Engineer: The target is a DUF1795 domain-containing protein from Rhodobacterales: MFVFNEGTLDLPDSWKDQTINVISSTAAMEPGLTVSITRDTLPWGMGFSEYVEDQIKQIEDALDEFKLMGRKPATLSRAAAYEIECSWKAKQGPIHQIITTIQLADNRAMVITASVPGAMTPSQQTEVRRIVSTLNLQPRRS

My starting design is a 78-residue minibinder: GKTADVRIPIDFSDGGRLEVLVEATVPADTDDLELEALDFRYFPGTDPALARQLSTKEGVEDFLETNIALFFIQRARR

Backbone model:
């Protein structure tokens, strides 16, 4: 069962949803908080811990003025997960992110990225972590 | 450097949708991620700030860089 904003479709299990989801705060008095959800398949033979280490190395190498501000393992909805917090310089200015990678079945990963232009306030950091902690992974239904 | 062409559909919580073909490059000499929107189609939702940003190639490129850079970095390295 594939679920989207408008309803559902009964798709074969071999079909994969490739959609990137973006959720934005509409709070007019604060820097915009945007949450994205992306998905990936781990390279053959790569475990989750190795995938996360490779992920960190890749963004450190590719993002201008990258600063790793923190990293820690997590468990979300009974799945292994890993959180990083970072800042870097985009063309439009500094960006502060909390990136949470979640191990899924069948050699897949989900990445939840919270982004704020400039710096996240402590209350934004708390709210991002609260939102991520509510993740509820649903079993396949077909 | 490494380069990937990635076609992605993006669904926004305001009901908007962006379909974009992105060339993502991580050049060896600069190490910086570079994104080009080779083609895009934006279907607006209810958020006027998103509509304003995503109506131009430059606005789309800035959005992709600031919100989903990791996705492109990982694909360009493969």
């Amino acid at each position: 069962m594939f679920v989207f904003n408008e309803g559902t479709l009964d798709l074969p299990d071999s079909w994969k949803d490739q959609t990137i989801n973006v959720i934005s705060s509409t709070a007019a008095m604060e820097p915009g908080l945007t949450v994205s959800i992306t998905r990936d398949t781990l390279p053959w033979g790569m475990g989750f811990s190795e995938y996360v280490e490779d992920q960190i190395k890749q963004i450190e190498d590719a993002l201008d003025e990258f600063k790793l501000m923190g990293r820690k393992p997590a468990t979300l909805s009974r799945a292994a997960a890993y959180e990083i917090e970072c800042s870097w310089k985009a063309k439009q200015g500094p960006i502060h992110q909390i990136i949470t990678t979640i191990q899924l079945a069948d050699n897949r990963a989900m990445v939840i990225t919270a982004s704020v232009p400039g710096a996240m306030t402590p209350s934004q950091q708390t709210e991002v972590r609260r939102i991520v902690s509510t993740l509820n992974l649903q079993p396949r239904r077909s | 450097g490494k380069t990937a062409d990635v076609r992605i559909p993006i669904d926004f919580s305001d009901g908007g949708r962006l379909e974009v073909l992105v060339e993502a490059t991580v050049p060896a000499d600069t190490d910086d991620l570079e994104l080009e929107a080779l083609d895009f189609r934006y279907f607006p939702g209810t958020d006027p700030a998103l509509a304003r940003q995503l109506s131009t190639k430059e606005g789309v490129e800035d959005f992709l860089e600031t919100n989903i850079a990791l996705f492109f970095i990982q694909r360009a390295r493969r």

How does it sit?

Analyst: Its first strand pairs, backbone to backbone, with target Ile20 and Val22. Its second helix lies across the target's sheet and against the helix bearing target Tyr51 to Ala62, while a binder loop approaches target Asp64. All structures and binding effects here are computed estimates, unconfirmed by measurement.

Engineer: Each step starts from the running best. Binder Ile73 rests against target Gln58, Ile59, Ala62 and Leu63, and binder Arg78 forms a salt bridge with target Asp40. What happens with p.Ile73Phe/p.Arg78Leu?

Analyst: Predicted binding deteriorates sharply, and the binder cannot be placed reliably. The ring may crowd the target helix, and leucine cannot form a salt bridge, but either swap could be responsible.

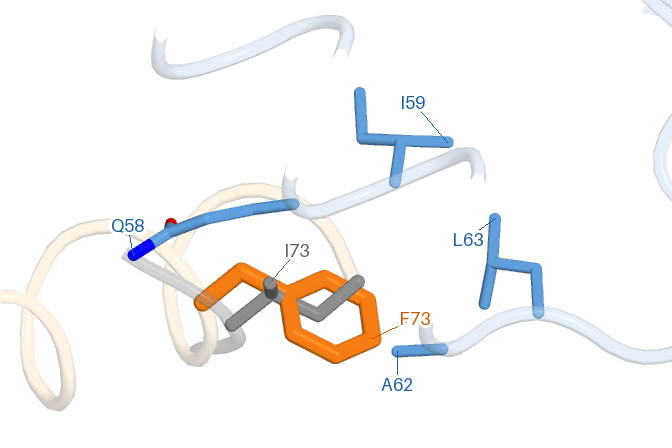
The p.Ile73Phe site, with the old side chain gray, the new one orange, and target Gln58, Ile59, Ala62 and Leu63 blue. The close-ups each come from a single predicted structure, whose polar contacts are dashed; the text goes by what most predictions agree on, which may be fewer bonds.

Engineer: Binder Ile8 touches target Ile20, and binder Phe71 touches target Ile20 and Thr38. True or false: p.Ile8Gln/p.Phe71Trp would boost affinity.

Analyst: False; computed affinity falls steeply. Both keep those partners, and Gln8 hydrogen-bonds to the target's Gln18 backbone. However, binder Pro9 loses its backbone bond to target Ile20, and binder Ile68 leaves target Thr38. The larger tryptophan may pry the paired strands apart.

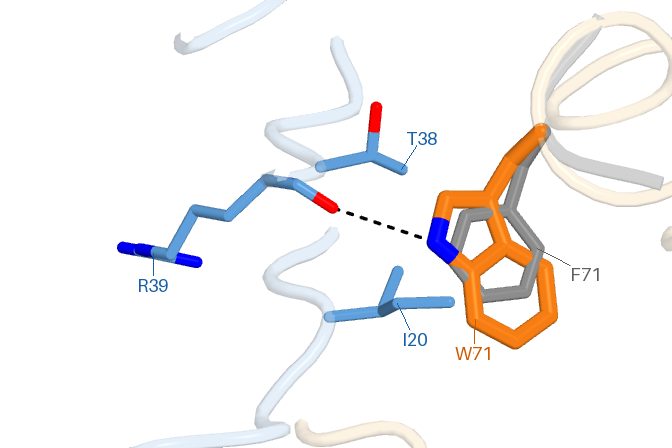
The p.Phe71Trp site with target Ile20, Thr38 and Arg39.

Engineer: Binder Pro9 pairs with target Ile20, while binder Thr66 touches target Ile95 and bonds through its backbone to target Gln97 and Ser115. Does p.Pro9Tyr/p.Thr66Phe raise, lower or preserve binding?

Analyst: It lowers predicted binding. The backbone bonds survive and Phe66 adds packing against target Ser115, Val116 and Pro117, though binder Asp11 loses target Thr19. These contacts don't clearly explain the decline.

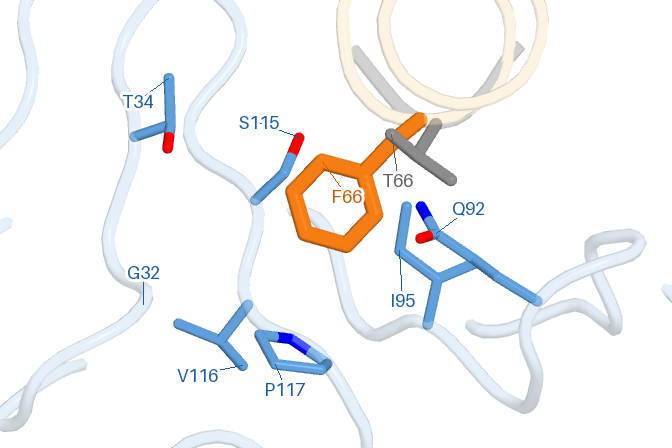
The p.Thr66Phe site with target Ile95, Ser115, Val116 and Pro117.

Engineer: Binder Gln74, on the second helix, hydrogen-bonds to target Tyr51. Does p.Gln74Asn improve binding, or is it a liability?

Analyst: It's a predicted liability. Asn74 bonds to target Gln55 instead. Being one carbon shorter, it probably cannot bring its amide to the tyrosine.

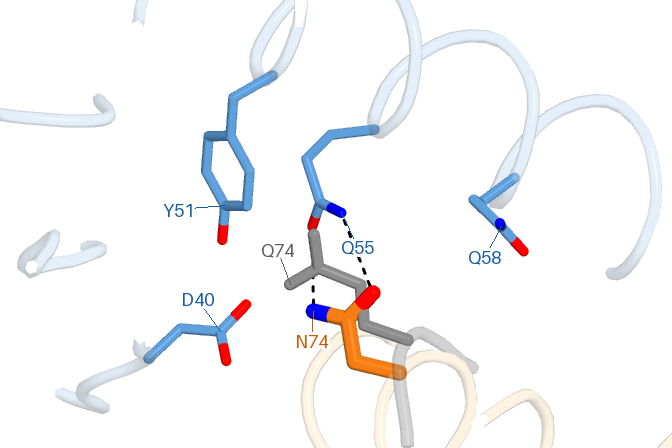
The p.Gln74Asn site with target Tyr51 and Gln55.

Engineer: In the binder loop, Asp32 lies against target Asp64. Is p.Asp32Lys likely to strengthen binding?

Analyst: Yes, that is the prediction, and this becomes the running best. Lys32 hydrogen-bonds to the backbone of target Asp61 and touches target Ala62. Replacing a negative charge with a positive one likely relieves repulsion beside this acidic patch.

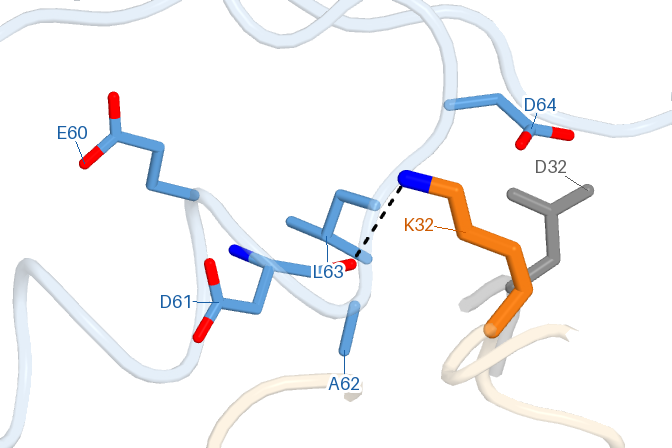
The p.Asp32Lys site with target Asp61, Ala62 and Asp64.

Engineer: Leu50, on the binder's first helix, only grazes target Ser24. Would ordering p.Leu50Phe give me a better binder?

Analyst: No, an equivalent one is expected, so Leu50 stays. The ring makes fuller contact with that serine, but a small polar partner probably offers little hydrophobic reward.

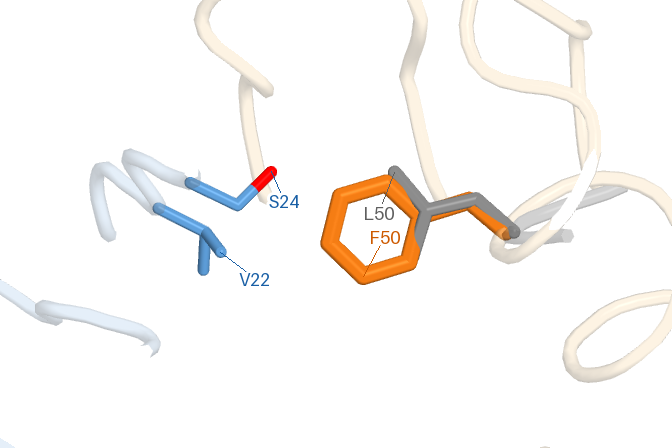
The p.Leu50Phe site with target Val22 and Ser24.

Engineer: Binder Ile10 rests on target Ile20 and Val22. Binder Asp11 pairs with their backbones and touches target Thr19. What happens with p.Ile10Tyr/p.Asp11Leu?

Analyst: Modelled binding deteriorates. Leu11 keeps the aspartate's contacts, but Tyr10 loses target Val22, and binder Pro9 slips off target Gln18. Tyrosine may fit poorly here, though this step cannot separate the swaps.

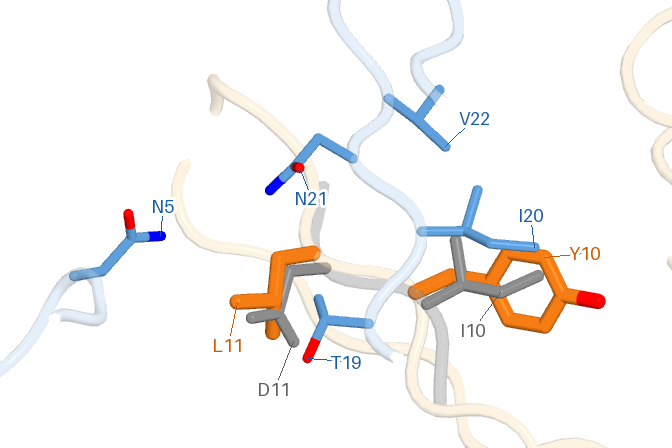
The p.Ile10Tyr/p.Asp11Leu sites with target Thr19, Ile20 and Val22.

Engineer: Binder Leu33 shares a backbone bond with target Ala62. Binder Glu65 lies along target Trp88, Ala90 and Lys91, bonding to that lysine's backbone. True or false: p.Leu33Phe/p.Glu65Val would boost affinity.

Analyst: False; predicted affinity goes down. Phe33 adds packing against target Ala62 and Leu63, but Val65 retains only target Trp88. Binder Lys32 and Ile73 also lose target Ala62 and Ile59, respectively. Giving up glutamate's reach and hydrogen bond may outweigh the added packing.

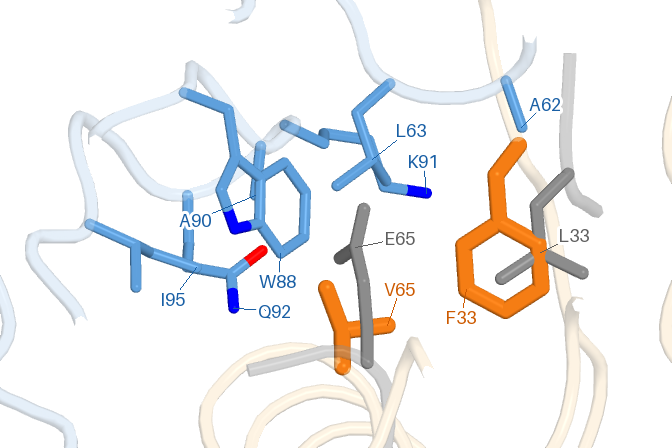
The p.Leu33Phe/p.Glu65Val sites with target Ala62, Leu63, Trp88, Ala90 and Lys91.

Engineer: Back to binder Ile10, on target Ile20 and Val22. Does p.Ile10Tyr alone raise, lower or preserve binding?

Analyst: It greatly lowers computed binding. Tyr10 again loses target Val22, and binder Pro9 loses target Gln18. A compact, branched side chain seems to span the hydrophobic pair better. The contacts don't explain why the drop is milder with binder Leu11 present.

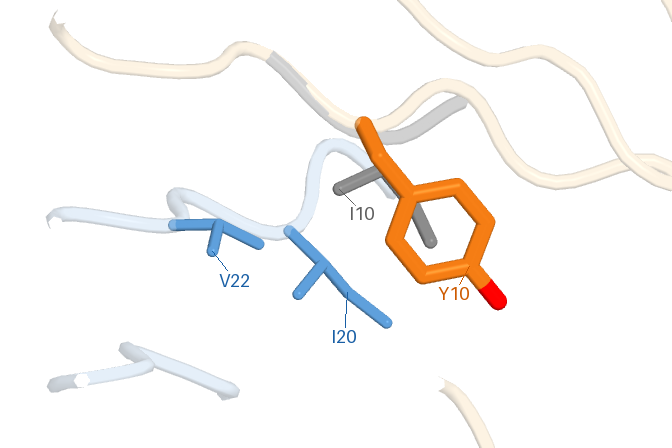
The p.Ile10Tyr site with target Ile20 and Val22.

Engineer: Binder Thr66 meets target Ile95, with backbone bonds to target Gln97 and Ser115. Is p.Thr66Ile an improvement or a liability?

Analyst: Neither; it's predicted to be neutral, and Thr66 stays. Isoleucine keeps the first two contacts but loses the bond to target Ser115. Threonine's hydroxyl appears dispensable.

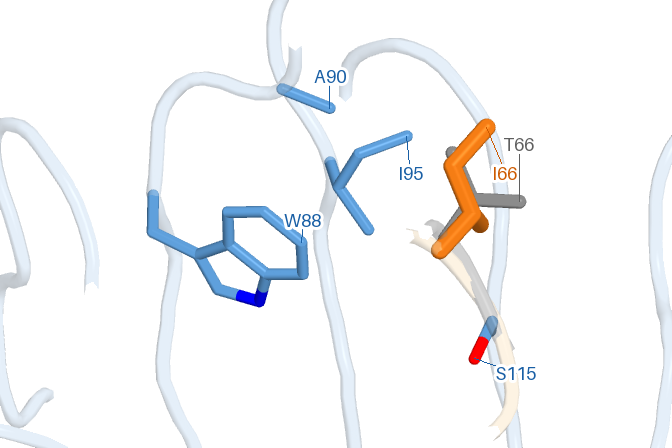
The p.Thr66Ile site with target Ile95 and Ser115.

Engineer: Binder Ile8 touches target Ile20, and binder Arg77, ending the second helix, touches target Gln58. Is p.Ile8Gln/p.Arg77Asn likely to strengthen binding?

Analyst: Yes, predicted binding improves, and both swaps join the running best. Each keeps its packing and adds a hydrogen bond: Gln8 to the target's Gln18 backbone, Asn77 to target Gln58. Binder Glu34 gains a salt bridge with target Lys91, binder Lys32 trades its bond to target Asp61 for contact with target Asp64, and binder Pro9 leaves target Gln18. The new polar contacts may explain the gain, but neither swap is isolated. Gln8's presence here suggests Trp71 was the earlier problem.

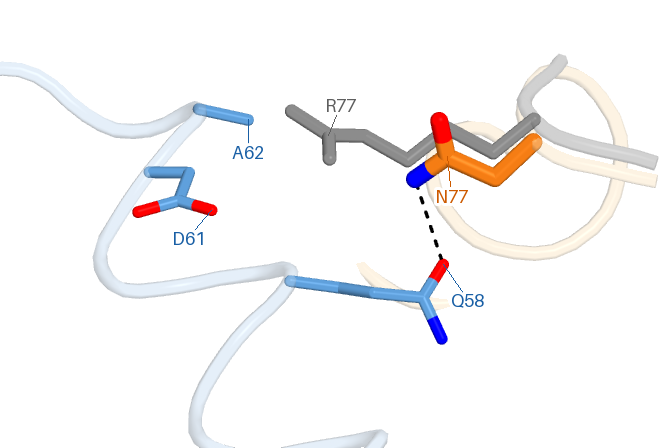
The p.Arg77Asn site with target Gln58, Asp61 and Ala62.

Engineer: On the binder's second helix, Phe63 covers target Val22 and Ile68 meets target Ile20. Would p.Phe63Gln/p.Ile68Val give me a better binder?

Analyst: No, a far worse one is predicted, with no dependable bound arrangement. Both swaps remove hydrophobic surface, which probably undermines packing over the target strand.

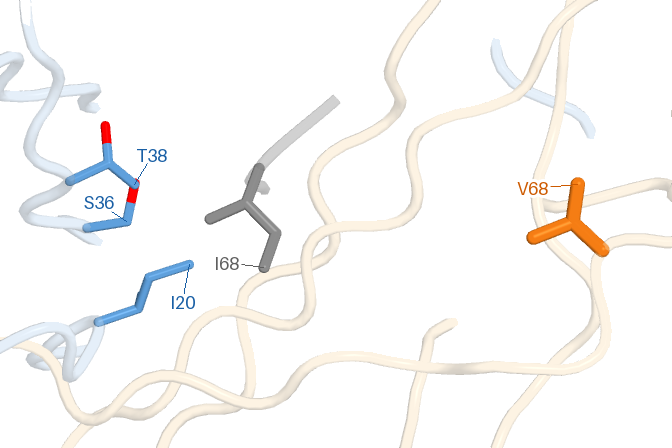
The p.Ile68Val site, with the variant laid onto the earlier design's pose, beside target Ile20, Ser36 and Thr38.

Engineer: Binder Ala69 sits against target Trp88, and binder Phe71 against target Ile20 and Thr38. What happens with p.Ala69Ser/p.Phe71Pro?

Analyst: Computed binding deteriorates badly. Ser69 only brushes target Leu63 and Trp88, and Pro71 keeps just target Thr38. Binder Leu70 gains target Val111, but binder Glu34, Ile73 and Arg75 lose target Lys91, Ile59 and Arg39, respectively. Proline, lacking a backbone amide hydrogen, may distort the helix.

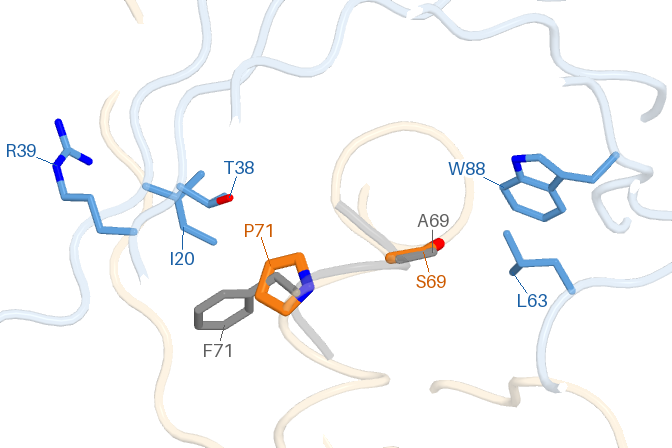
The p.Ala69Ser/p.Phe71Pro sites with target Ile20, Thr38, Leu63 and Trp88.

Engineer: Pro27, in a binder loop, has no lasting target contact. Binder Asn67 touches target Thr34 and bonds through its backbone to target Ser36. True or false: p.Pro27Ile/p.Asn67Ile would boost affinity.

Analyst: False; modelled affinity goes down. Contacts at both positions are unchanged. The binder loop rearranges against target Asp61 to Asp64, and binder Glu65 gains a salt bridge with target Lys91 but leaves target Trp88 and Ala90. The cause is unclear, though losing proline's rigidity could contribute.

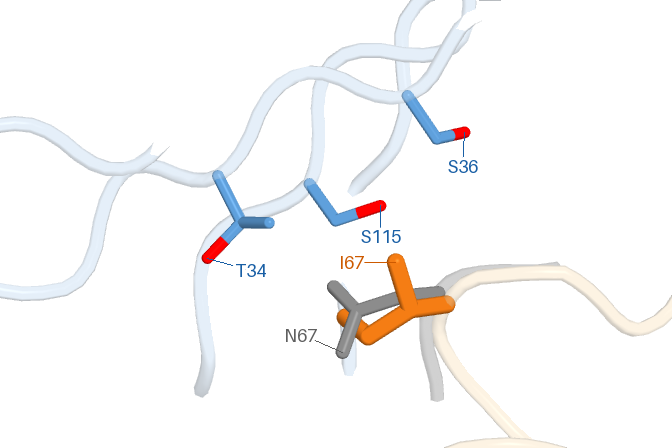
The p.Asn67Ile site with target Thr34, Ser36 and Ser115.

Engineer: Binder Asp11 touches target Thr19 and pairs with target Ile20 and Val22. Does p.Asp11Gly raise, lower or preserve binding?

Analyst: It preserves predicted binding, and Asp11 stays. Glycine loses the threonine contact but keeps both backbone bonds, suggesting that the backbone does most of the work here.

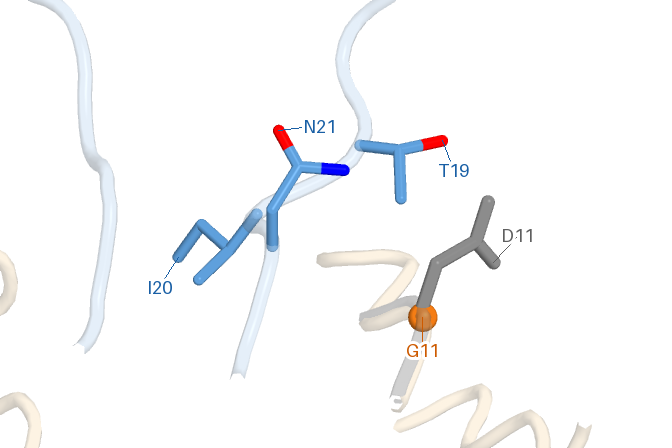
The p.Asp11Gly site with target Thr19, Ile20 and Asn21.

Engineer: Val26, on the binder's second strand, skims target Ala62, and binder Ile68 meets target Ile20. Does p.Val26Ile/p.Ile68Leu improve binding, or is it a liability?

Analyst: It improves computed binding, and both swaps enter the running best. Their partners stay the same. Binder Lys32 returns from target Asp64 to the backbone of target Asp61, while binder Glu34 and Thr66 lose their links to target Lys91 and Ser115. A subtly better fit is possible, but the contacts don't explain the gain.

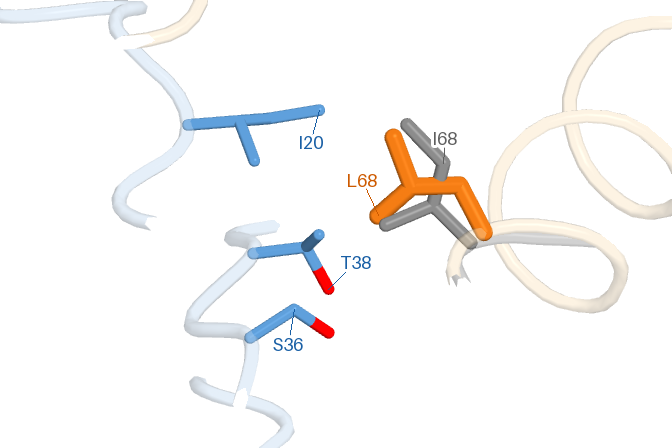
The p.Ile68Leu site with target Ile20, Ser36 and Thr38.

Engineer: Binder Gln8 touches target Ile20 and bonds to the target's Gln18 backbone, while binder Gln74 bonds to target Tyr51. Is p.Gln8Tyr/p.Gln74His likely to strengthen binding?

Analyst: No, it is expected to weaken it greatly. Tyr8 keeps only the packing, and His74 leans on target Tyr51 while bonding to target Asp40 instead. Losing both glutamines' hydrogen bonds is a plausible cause.

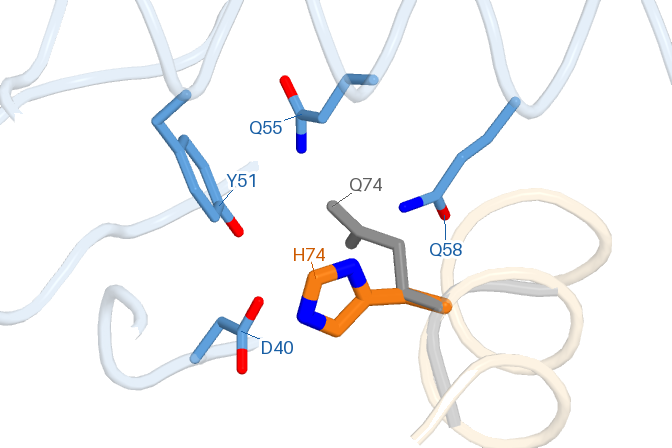
The p.Gln74His site with target Asp40 and Tyr51.

Engineer: Binder Ile10 spans target Ile20 and Val22, and binder Leu33 has its backbone bond to target Ala62. Would ordering p.Ile10Thr/p.Leu33Arg give me a better binder?

Analyst: No, a much worse one is predicted, and its placement is too uncertain to read contacts. Threonine may be too polar for that patch, or arginine may unsettle the loop.

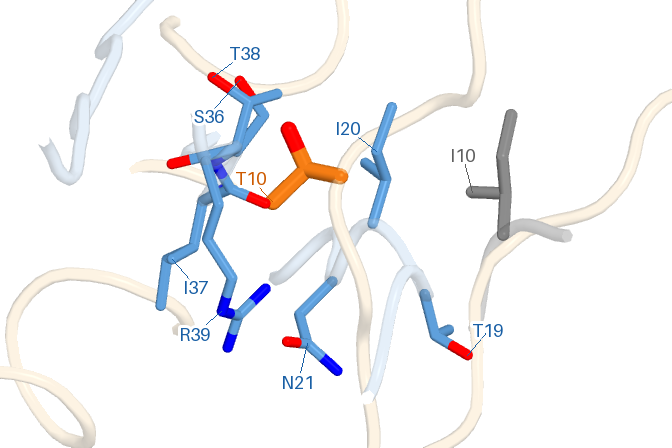
The p.Ile10Thr site, with the variant laid onto the earlier design's pose, near target Thr19, Ile20 and Thr38.

Engineer: Which design is best overall?

Analyst: The one carrying p.Ile8Gln/p.Val26Ile/p.Asp32Lys/p.Ile68Leu/p.Arg77Asn, with a confidently modelled interface and far better predicted binding than the start: GKTADVRQPIDFSDGGRLEVLVEATIPADTDKLELEALDFRYFPGTDPALARQLSTKEGVEDFLETNLALFFIQRANR

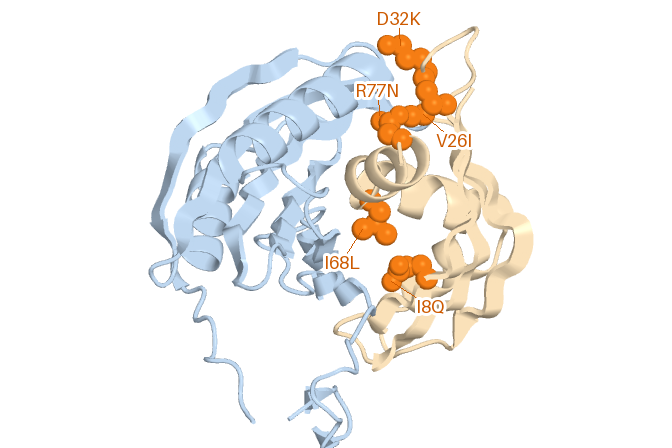
The final complex, with the target pale blue, the binder pale orange, and side chains that differ from the start as orange spheres.

Engineer: What does this target want from a binder?

Analyst: The predictions favor a strand paired with target Ile20 and Val22, with hydrophobic cover from binder Ile10, Phe12, Phe63, Leu68 and Phe71. They also favor binder Ala69 against target Trp88, and aliphatic binder Leu70 and Ile73 against the target helix.

Around that core, they favor polar side chains of suitable reach: binder Gln74 for target Tyr51, binder Gln8 and Glu65 for the target backbone, and binder Asn77 for target Gln58. Positive charge appears to suit the acidic spots, with binder Lys32 near target Asp61 and Asp64, and binder Arg75 and Arg78 at target Asp40.

In the binder, they tolerate Gly11, Phe50 or Ile66, but disfavor Tyr10, Asp32 and Asn74. Less certainly, since the evidence comes from paired swaps, they argue against extra bulk at 71 or 73, proline within the second helix, and smaller or more polar side chains in the hydrophobic cover.